# Minibinder design against a Spo0E like protein

The target was the Spo0E like sporulation regulatory protein from Hydrogenispora ethanolica.

Target sequence: MDKKSLQSFLLYHILHSKLQETMSQIAEKNESTLKQQIAASRARLQCLWNLHGHTNPVVLAASIELDELLNRYHRQNKTQDLNLDSPD

Starting binder sequence: EEEEEEEEELIELLSKKDKKILKKFNKLLDKLVKLQQMEDDFTDEFYFDNYKESEEIRKKKLAIDKLEEAADKIIQKIEALMDDVKDN

Predicted complex (target, then binder):
Amino acid sequence: MDKKSLQSFLLYHILHSKLQETMSQIAEKNESTLKQQIAASRARLQCLWNLHGHTNPVVLAASIELDELLNRYHRQNKTQDLNLDSPD
Amino acid sequence: EEEEEEEEELIELLSKKDKKILKKFNKLLDKLVKLQQMEDDFTDEFYFDNYKESEEIRKKKLAIDKLEEAADKIIQKIEALMDDVKDN
Repeated sequence: MDKKSLQSFLLYHILHSKLQETMSQIAEKNESTLKQQIAASRARLQCLWNLHGHTNPVVLAASIELDELLNRYHRQNKTQDLNLDSPD
Repeated sequence: EEEEEEEEELIELLSKKDKKILKKFNKLLDKLVKLQQMEDDFTDEFYFDNYKESEEIRKKKLAIDKLEEAADKIIQKIEALMDDVKDN
């Protein structure tokens, strides 16, 4: 058996294992953090909507912020759907 | 636990050249984790610090976008390094 082939396979295995571990940790933290941020943003949007009405610029700005959080969540998670009520 | 002990044993088997490659790879992973932490810190300021001016919101969105672009570039470098190891 070729020692060079064994060493290349060994290195690749180690790199792949480290990458998988790191990406798993990032994804776990990101999903938890991002879900909390989305929930807070939805609550804030609802509160502003109730206080000012849907045409107020403050409500529009809050809506844009929520959309960006949802876009980040979709991009990072690669999960197909979040089952959002309001498509864009 | 068992995978962690096996990985350390496997790392000890690497050549000096391959250990240098592993060190470069770990530096890329560290950069990726640091960029993710910076993005989380900016996102927390953005969505838990209500009553921001529109210009401030736009600047923070731009900063978050730039951090995501930087992370994408690091991922591309990681993938290229793994492809080089796999092919050789």

All structures and effects on binding described here were predicted by a model, not measured in a laboratory.

## Helix 2 and its flanking loops

Round 1 introduced Q37D and D40N into the binder's helix 2, and the calculation favored them over the starting design. Binder Gln37 had hydrogen bonded to target Lys29, while binder Asp40 formed a salt bridge with it. Now Asp37 supplied the salt bridge, and neutral Asn40 hydrogen bonded to target Asn30 and rested against Thr33. Dividing the work this way may have served the polar patch better. Both mutations were kept.

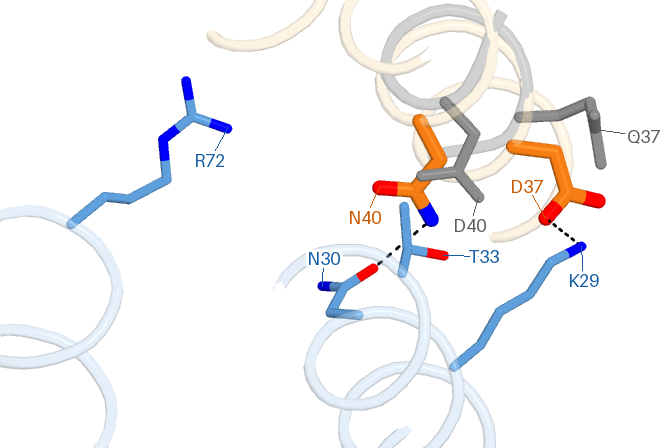
Q37D and D40N near target Lys29, Asn30 and Thr33, with old side chains gray, new ones orange and target residues blue. Each close-up shows one of several predicted models, with close polar atoms joined by dashes; some don't hold up in repeat predictions, and the text doesn't count them.

In round 2, D18Y and T43Q, both in helix 2, left the calculation indifferent. Like the aspartate before it, binder Tyr18 lay against target Leu11, and it also reached Gln7. Binder Gln43 hydrogen bonded to target Arg72, where threonine had bonded to Gln37. The backbone of binder Leu13 and Ser15 gained hydrogen bonds to target Gln7, without overall benefit. Neither mutation was retained.

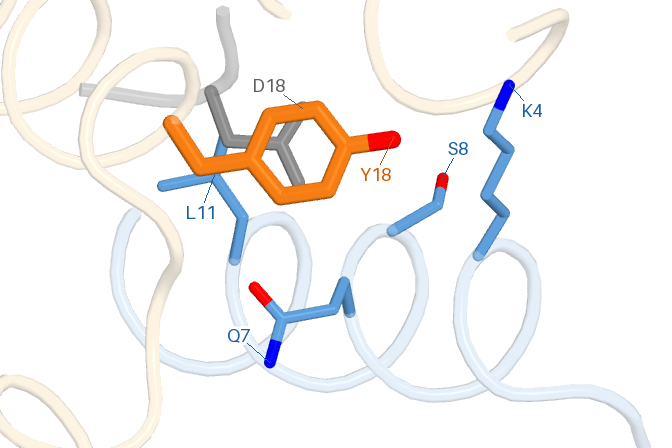
D18Y beside target Gln7, Ser8 and Leu11.

Round 3 tried D18N and T43I, which were favored over the best design so far. Binder Asn18 preserved the contact with target Leu11 and added a hydrogen bond to Gln7, as did binder Ser15. Ile43 exchanged threonine's hydrogen bond for packing against target Thr33 and Gln37, whose carbon atoms can support a nonpolar neighbor. The backbone bonds to Gln7 seen in round 2 reappeared, so they alone probably did not explain the gain. Both mutations were carried forward.

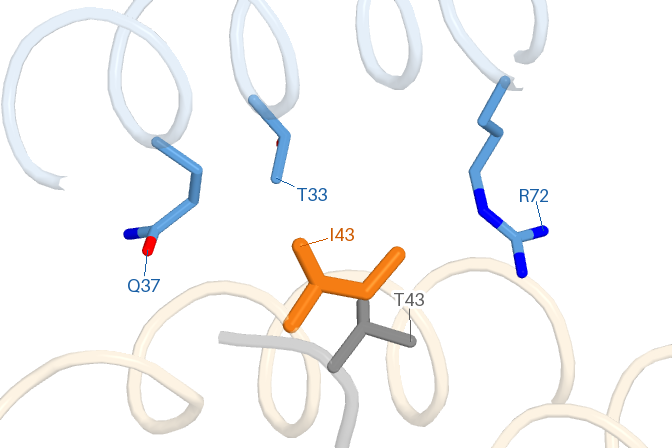
T43I near target Thr33, Gln37 and Arg72.

Round 4 combined L14K, E39W and N88Q, and the calculation strongly disfavored the result. No reliable binding arrangement emerged. Previously, binder Leu14, in the loop before helix 2, had nestled among target Leu10, Leu11 and Ile14; Glu39 had paired with target Arg72; and terminal Asn88 had only grazed the target. Putting a charge into the hydrophobic cluster was a plausible cause, though it was not tested alone. The set was discarded.

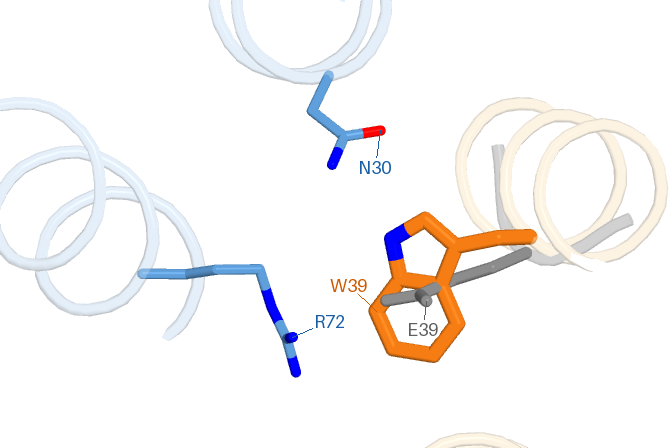
E39W, laid onto the earlier design's pose, near target Asn30 and Arg72.

F42L, Y47A and N88Q, in round 5, were favored by the calculation. Binder position 42 had no lasting target contact with either side chain. Tyr47, late in helix 2, had leaned on target Ser41 and Leu69, whereas Ala47 made backbone hydrogen bonds to target Gln37 and Arg44, perhaps because a small residue allowed a closer approach. Binder Gln88 hydrogen bonded to target Ser8. All three were kept, and N88Q alone now seemed unlikely to explain round 4.

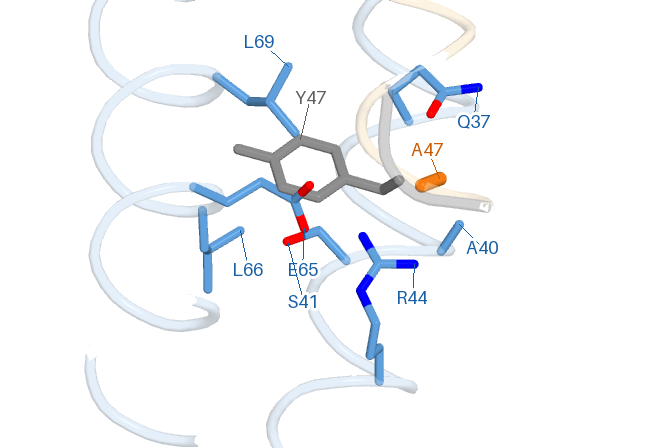
Y47A among target Gln37, Ser41, Arg44 and Leu69.

## The packing faces of helices 2 and 3

The calculation disfavored round 6, made up of E2L, N26A and F46L. Binder position 2 stayed clear of the target. In helix 2, Asn26 had touched target Lys18, and Phe46 had lain against target Glu65 and Leu69; their smaller replacements held none of these contacts. Lost packing may have accounted for the decline, and the mutations were dropped.

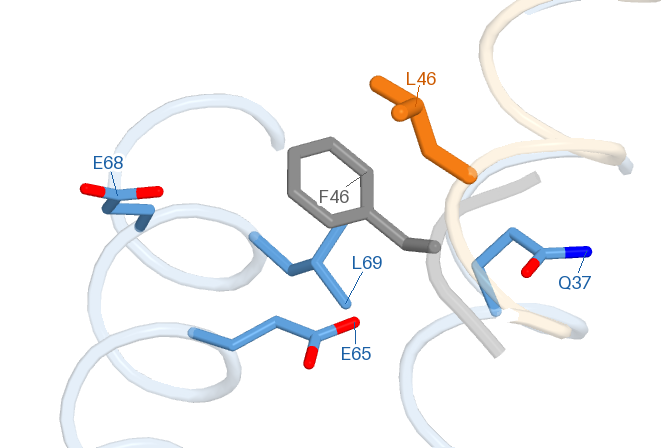
F46L near target Glu65, Glu68 and Leu69.

Round 7 paired L22I with L29G and was heavily disfavored. Binder Leu22 had contacted target Lys18, while isoleucine met Leu11 instead. Binder Leu29 had covered target Lys18 and Thr22, and glycine covered neither. Glycine both removes a side chain and tends to destabilize a helix, making this change in mid-helix 2 the likelier culprit. Both leucines stayed.

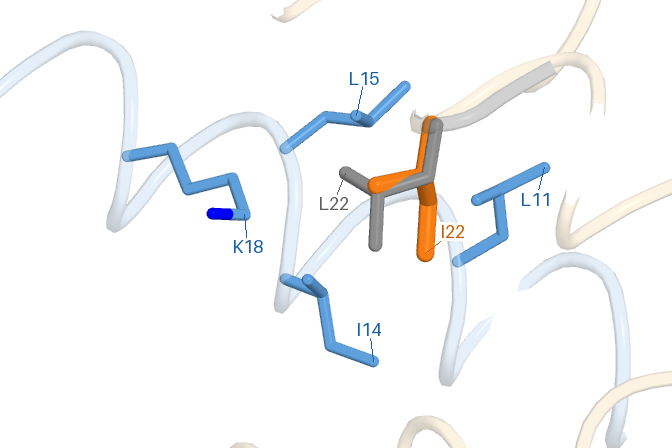
L22I near target Leu11, Ile14, Leu15 and Lys18.

In round 8, the helix 3 mutations I57V and I64Q were disfavored by the calculation. Binder Ile57 had packed against target Ala61 and Glu65, and Ile64 against target Arg72. Neither the shorter valine nor the polar glutamine maintained contact, and binder Phe46 also lost its partners. The isoleucines may have helped seat this end of the binder, and both were left in place.

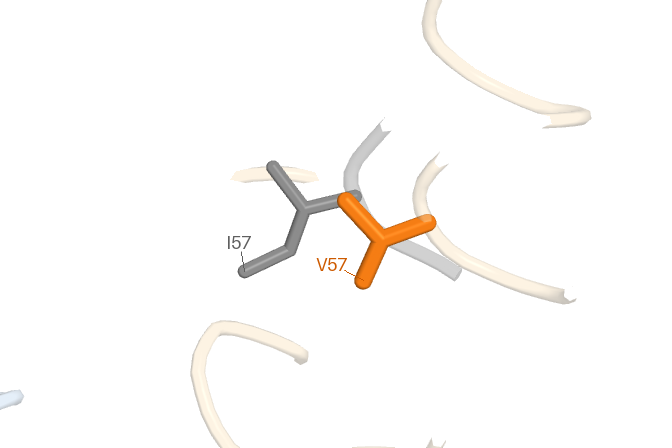
I57V, with the old binder laid onto the new pose and no target residue close enough to draw.

Round 9 brought F25R and I64V, which the calculation disfavored by a wide margin. The model could not place this binder with confidence. Binder Phe25, in helix 2, had rested on target Leu15 and Lys18, so arginine would bring a positive charge against a hydrophobic side chain and near another positive charge. That mismatch was a reasonable suspect, although shortening Ile64 beside target Arg72 could have contributed. Neither was adopted.

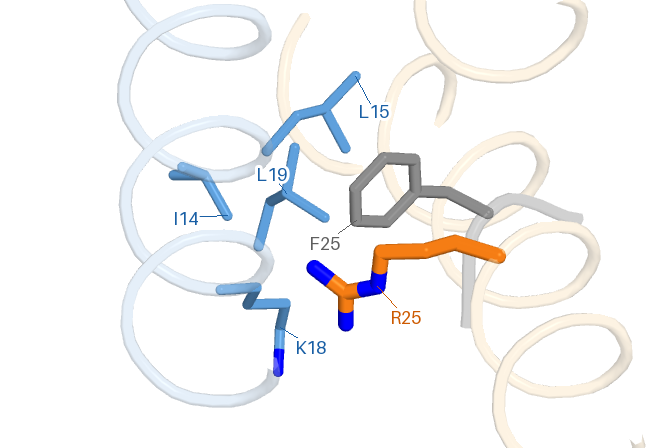
F25R, laid onto the earlier design's pose, near target Leu15, Lys18 and Leu19.

## Helix 2 and the binder's outer surface

Round 10 made Q36N and D44L, and the calculation favored the pair. Binder Asn36 retained glutamine's packing against target Ile26 and added a hydrogen bond to Asn30. Binder Asp44 had hydrogen bonded to target Gln37, whereas Leu44 settled against target Thr33 and Gln36. Binder Asn40 also gained a hydrogen bond to Thr33, while Phe46 left target Glu65 and Leu69. A snugger fit around Thr33 apparently outweighed that loss, and this became the best design so far.

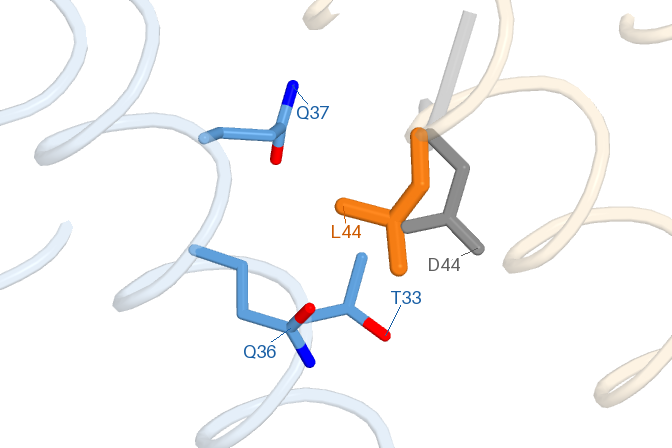
D44L beside target Thr33, Gln36 and Gln37.

With E39K and E55K, round 11 was neither favored nor disfavored. By now binder Glu39, in helix 2, had no persistent partner on the target, nor did Glu55 in helix 3, and the lysines found none. Reversing charges away from the contact surface seemed to matter little. Neither mutation was kept.

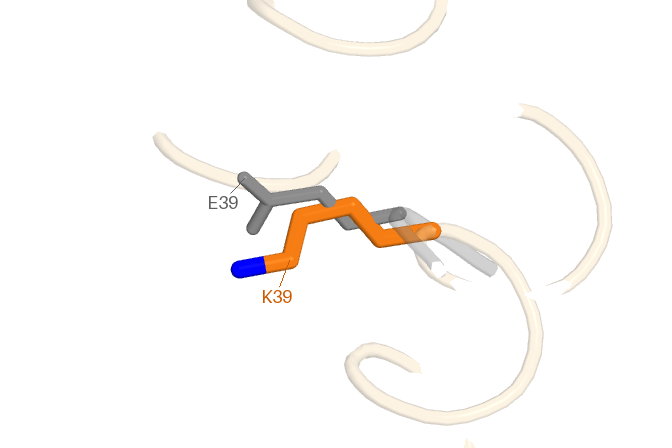
E39K, with no target residue close enough to draw.

Round 12 tested E12S and L22H, and the calculation showed no preference. Binder position 12, in helix 1, remained out of contact. Leu22 had packed against target Ile14 and Lys18, but histidine only brushed Leu11, Ile14 and Leu15. Binder Glu7 lost its salt bridge to target Lys18, while Phe25 gained packing on Lys18 and Leu19, possibly in compensation. The best design so far was unchanged.

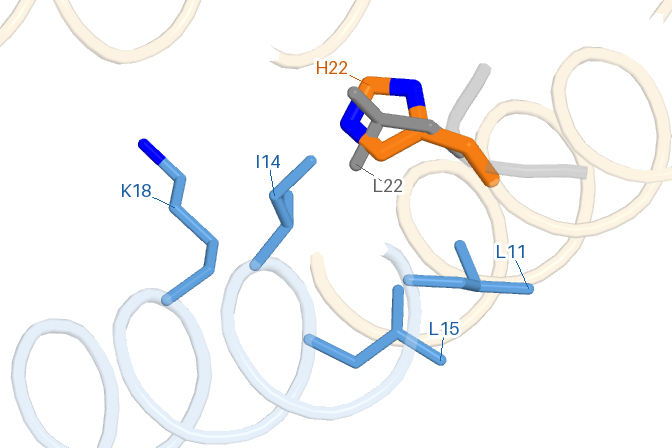
L22H near target Leu11, Ile14, Leu15 and Lys18.

L22H returned alongside I21V in round 13, and the calculation again saw little difference. Binder Val21 still reached target Leu11, as isoleucine had, while His22 again made only glancing contacts and Phe25 took up the same extra packing. This stretch of helix 2 appeared to tolerate modest changes in shape. Neither mutation went forward.

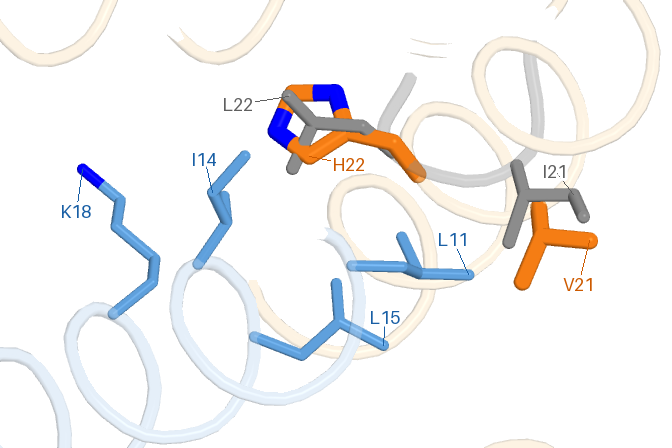
I21V and L22H facing target Leu11, Ile14, Leu15 and Lys18.

Round 14, with E3S in helix 1 and I74T in helix 3, was likewise neutral in the calculation. Neither binder position engaged the target steadily before or after, which probably explained the result. Both mutations were set aside.

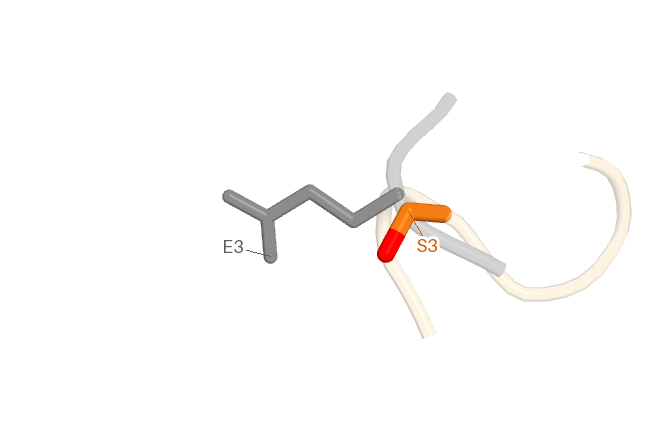
E3S, with no target residue close enough to draw.

The calculation rated V33A, D37E and K86Q, in round 15, about level with the best design so far. Binder Ala33 scarcely reached target Ile26, which valine had packed against. Glu37 lost the salt bridge that aspartate had made with target Lys29, and Gln86, in helix 3, lay against target Tyr12 just as lysine had. The contacts did not explain why these losses cost so little. The set was not kept.

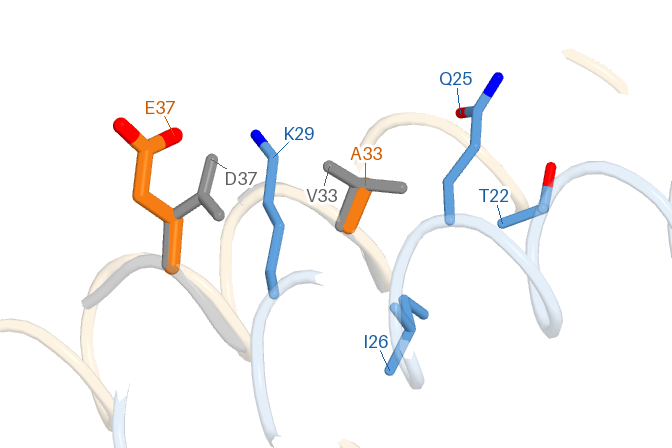
V33A and D37E near target Ile26 and Lys29.

## Helix 1 and the edges of the interface

In round 16, L14I and Q88R were neither favored nor disfavored. Binder Leu14 had fitted among target Leu10, Leu11 and Ile14, whereas isoleucine only skimmed Gln7, Leu10 and Leu11. Binder position 88 grazed target Ser8 with either residue. Compared with the lysine of round 4, this suggested that nonpolar character at position 14 mattered more than exact fit. Neither mutation was retained.

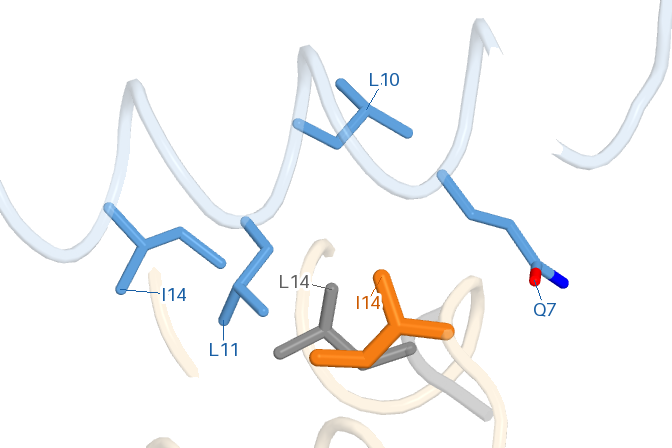
L14I near target Gln7, Leu10, Leu11 and Ile14.

Round 17 introduced L10N and L44F, a combination the calculation disfavored. Binder Asn10, in helix 1, still touched target Leu10 and Ile14, but offered them a polar amide in place of leucine. Bulky Phe44 moved from target Thr33 and Gln36 to Gln37, and binder Asn40 lost its hydrogen bond to Thr33. Either mismatch could have been responsible, despite renewed contacts with target Glu65 and Arg72. The leucines were kept.

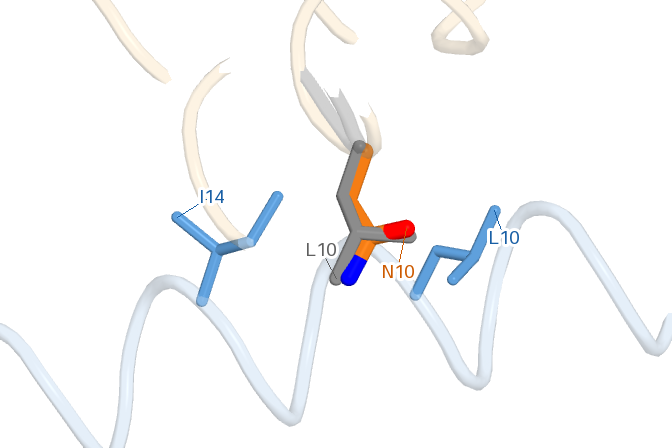
L10N beside target Leu10 and Ile14, with the old binder laid onto the new pose.

Round 18 combined E7D, L13I and S15P, and the calculation leaned neither way. The shorter binder Asp7 lost the salt bridge to target Lys18, but also escaped the like charge of Glu21. Ile13 packed against target Leu10, where leucine's backbone had bonded to Gln7. In the loop, Pro15 replaced serine's hydrogen bonds to target Gln7 with packing. Gains and losses may have canceled, and the mutations were not adopted.

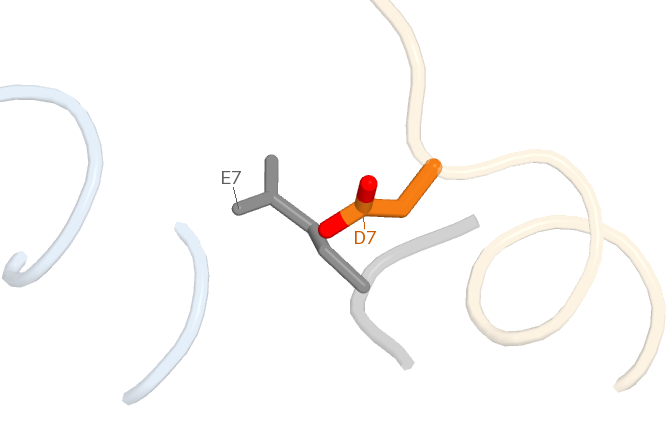
E7D, with the old binder laid onto the new pose and no target residue close enough to draw.

## The interface as a whole

The best design overall came from round 10 and carried D18N, Q36N, Q37D, D40N, F42L, T43I, D44L, Y47A and N88Q. The calculation strongly favored it over the start and modelled its interface with confidence.

Final binder sequence: EEEEEEEEELIELLSKKNKKILKKFNKLLDKLVKLNDMENDLILEFAFDNYKESEEIRKKKLAIDKLEEAADKIIQKIEALMDDVKDQ

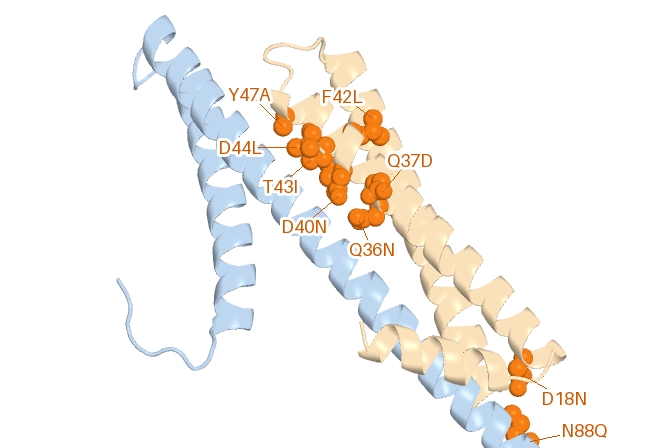
The final complex, with the target pale blue, the binder pale orange and side chains that differ from the start as orange spheres.

The predictions favored hydrophobic cover along the target's surface from Leu10 to Ile26. Binder Leu10, Leu14, Phe25 and Leu29 supplied much of it, joined by Leu32 and the untested Ile78, Met82 and Val85 of helix 3. Because mutations always came in groups, each positional preference remained an inference.

At the polar patches, the predictions favored short amides: binder Asn18 for target Gln7, and Asn36 and Asn40 for target Asn30 and Thr33. Binder Asp37 complemented target Lys29, although that salt bridge appeared dispensable. Around target Thr33, Gln36 and Gln37, the favored designs placed aliphatic Ile43 and Leu44, followed by a small Ala47.

The changes to avoid, according to the predictions, were positive charges at binder positions 14 and 25, glycine at 29, a polar residue at 10 and a bulky aromatic at 44. Trimming contacting side chains at 26, 46, 57 and 64 also accompanied declines, while changes confined to positions away from the target offered no predicted gain.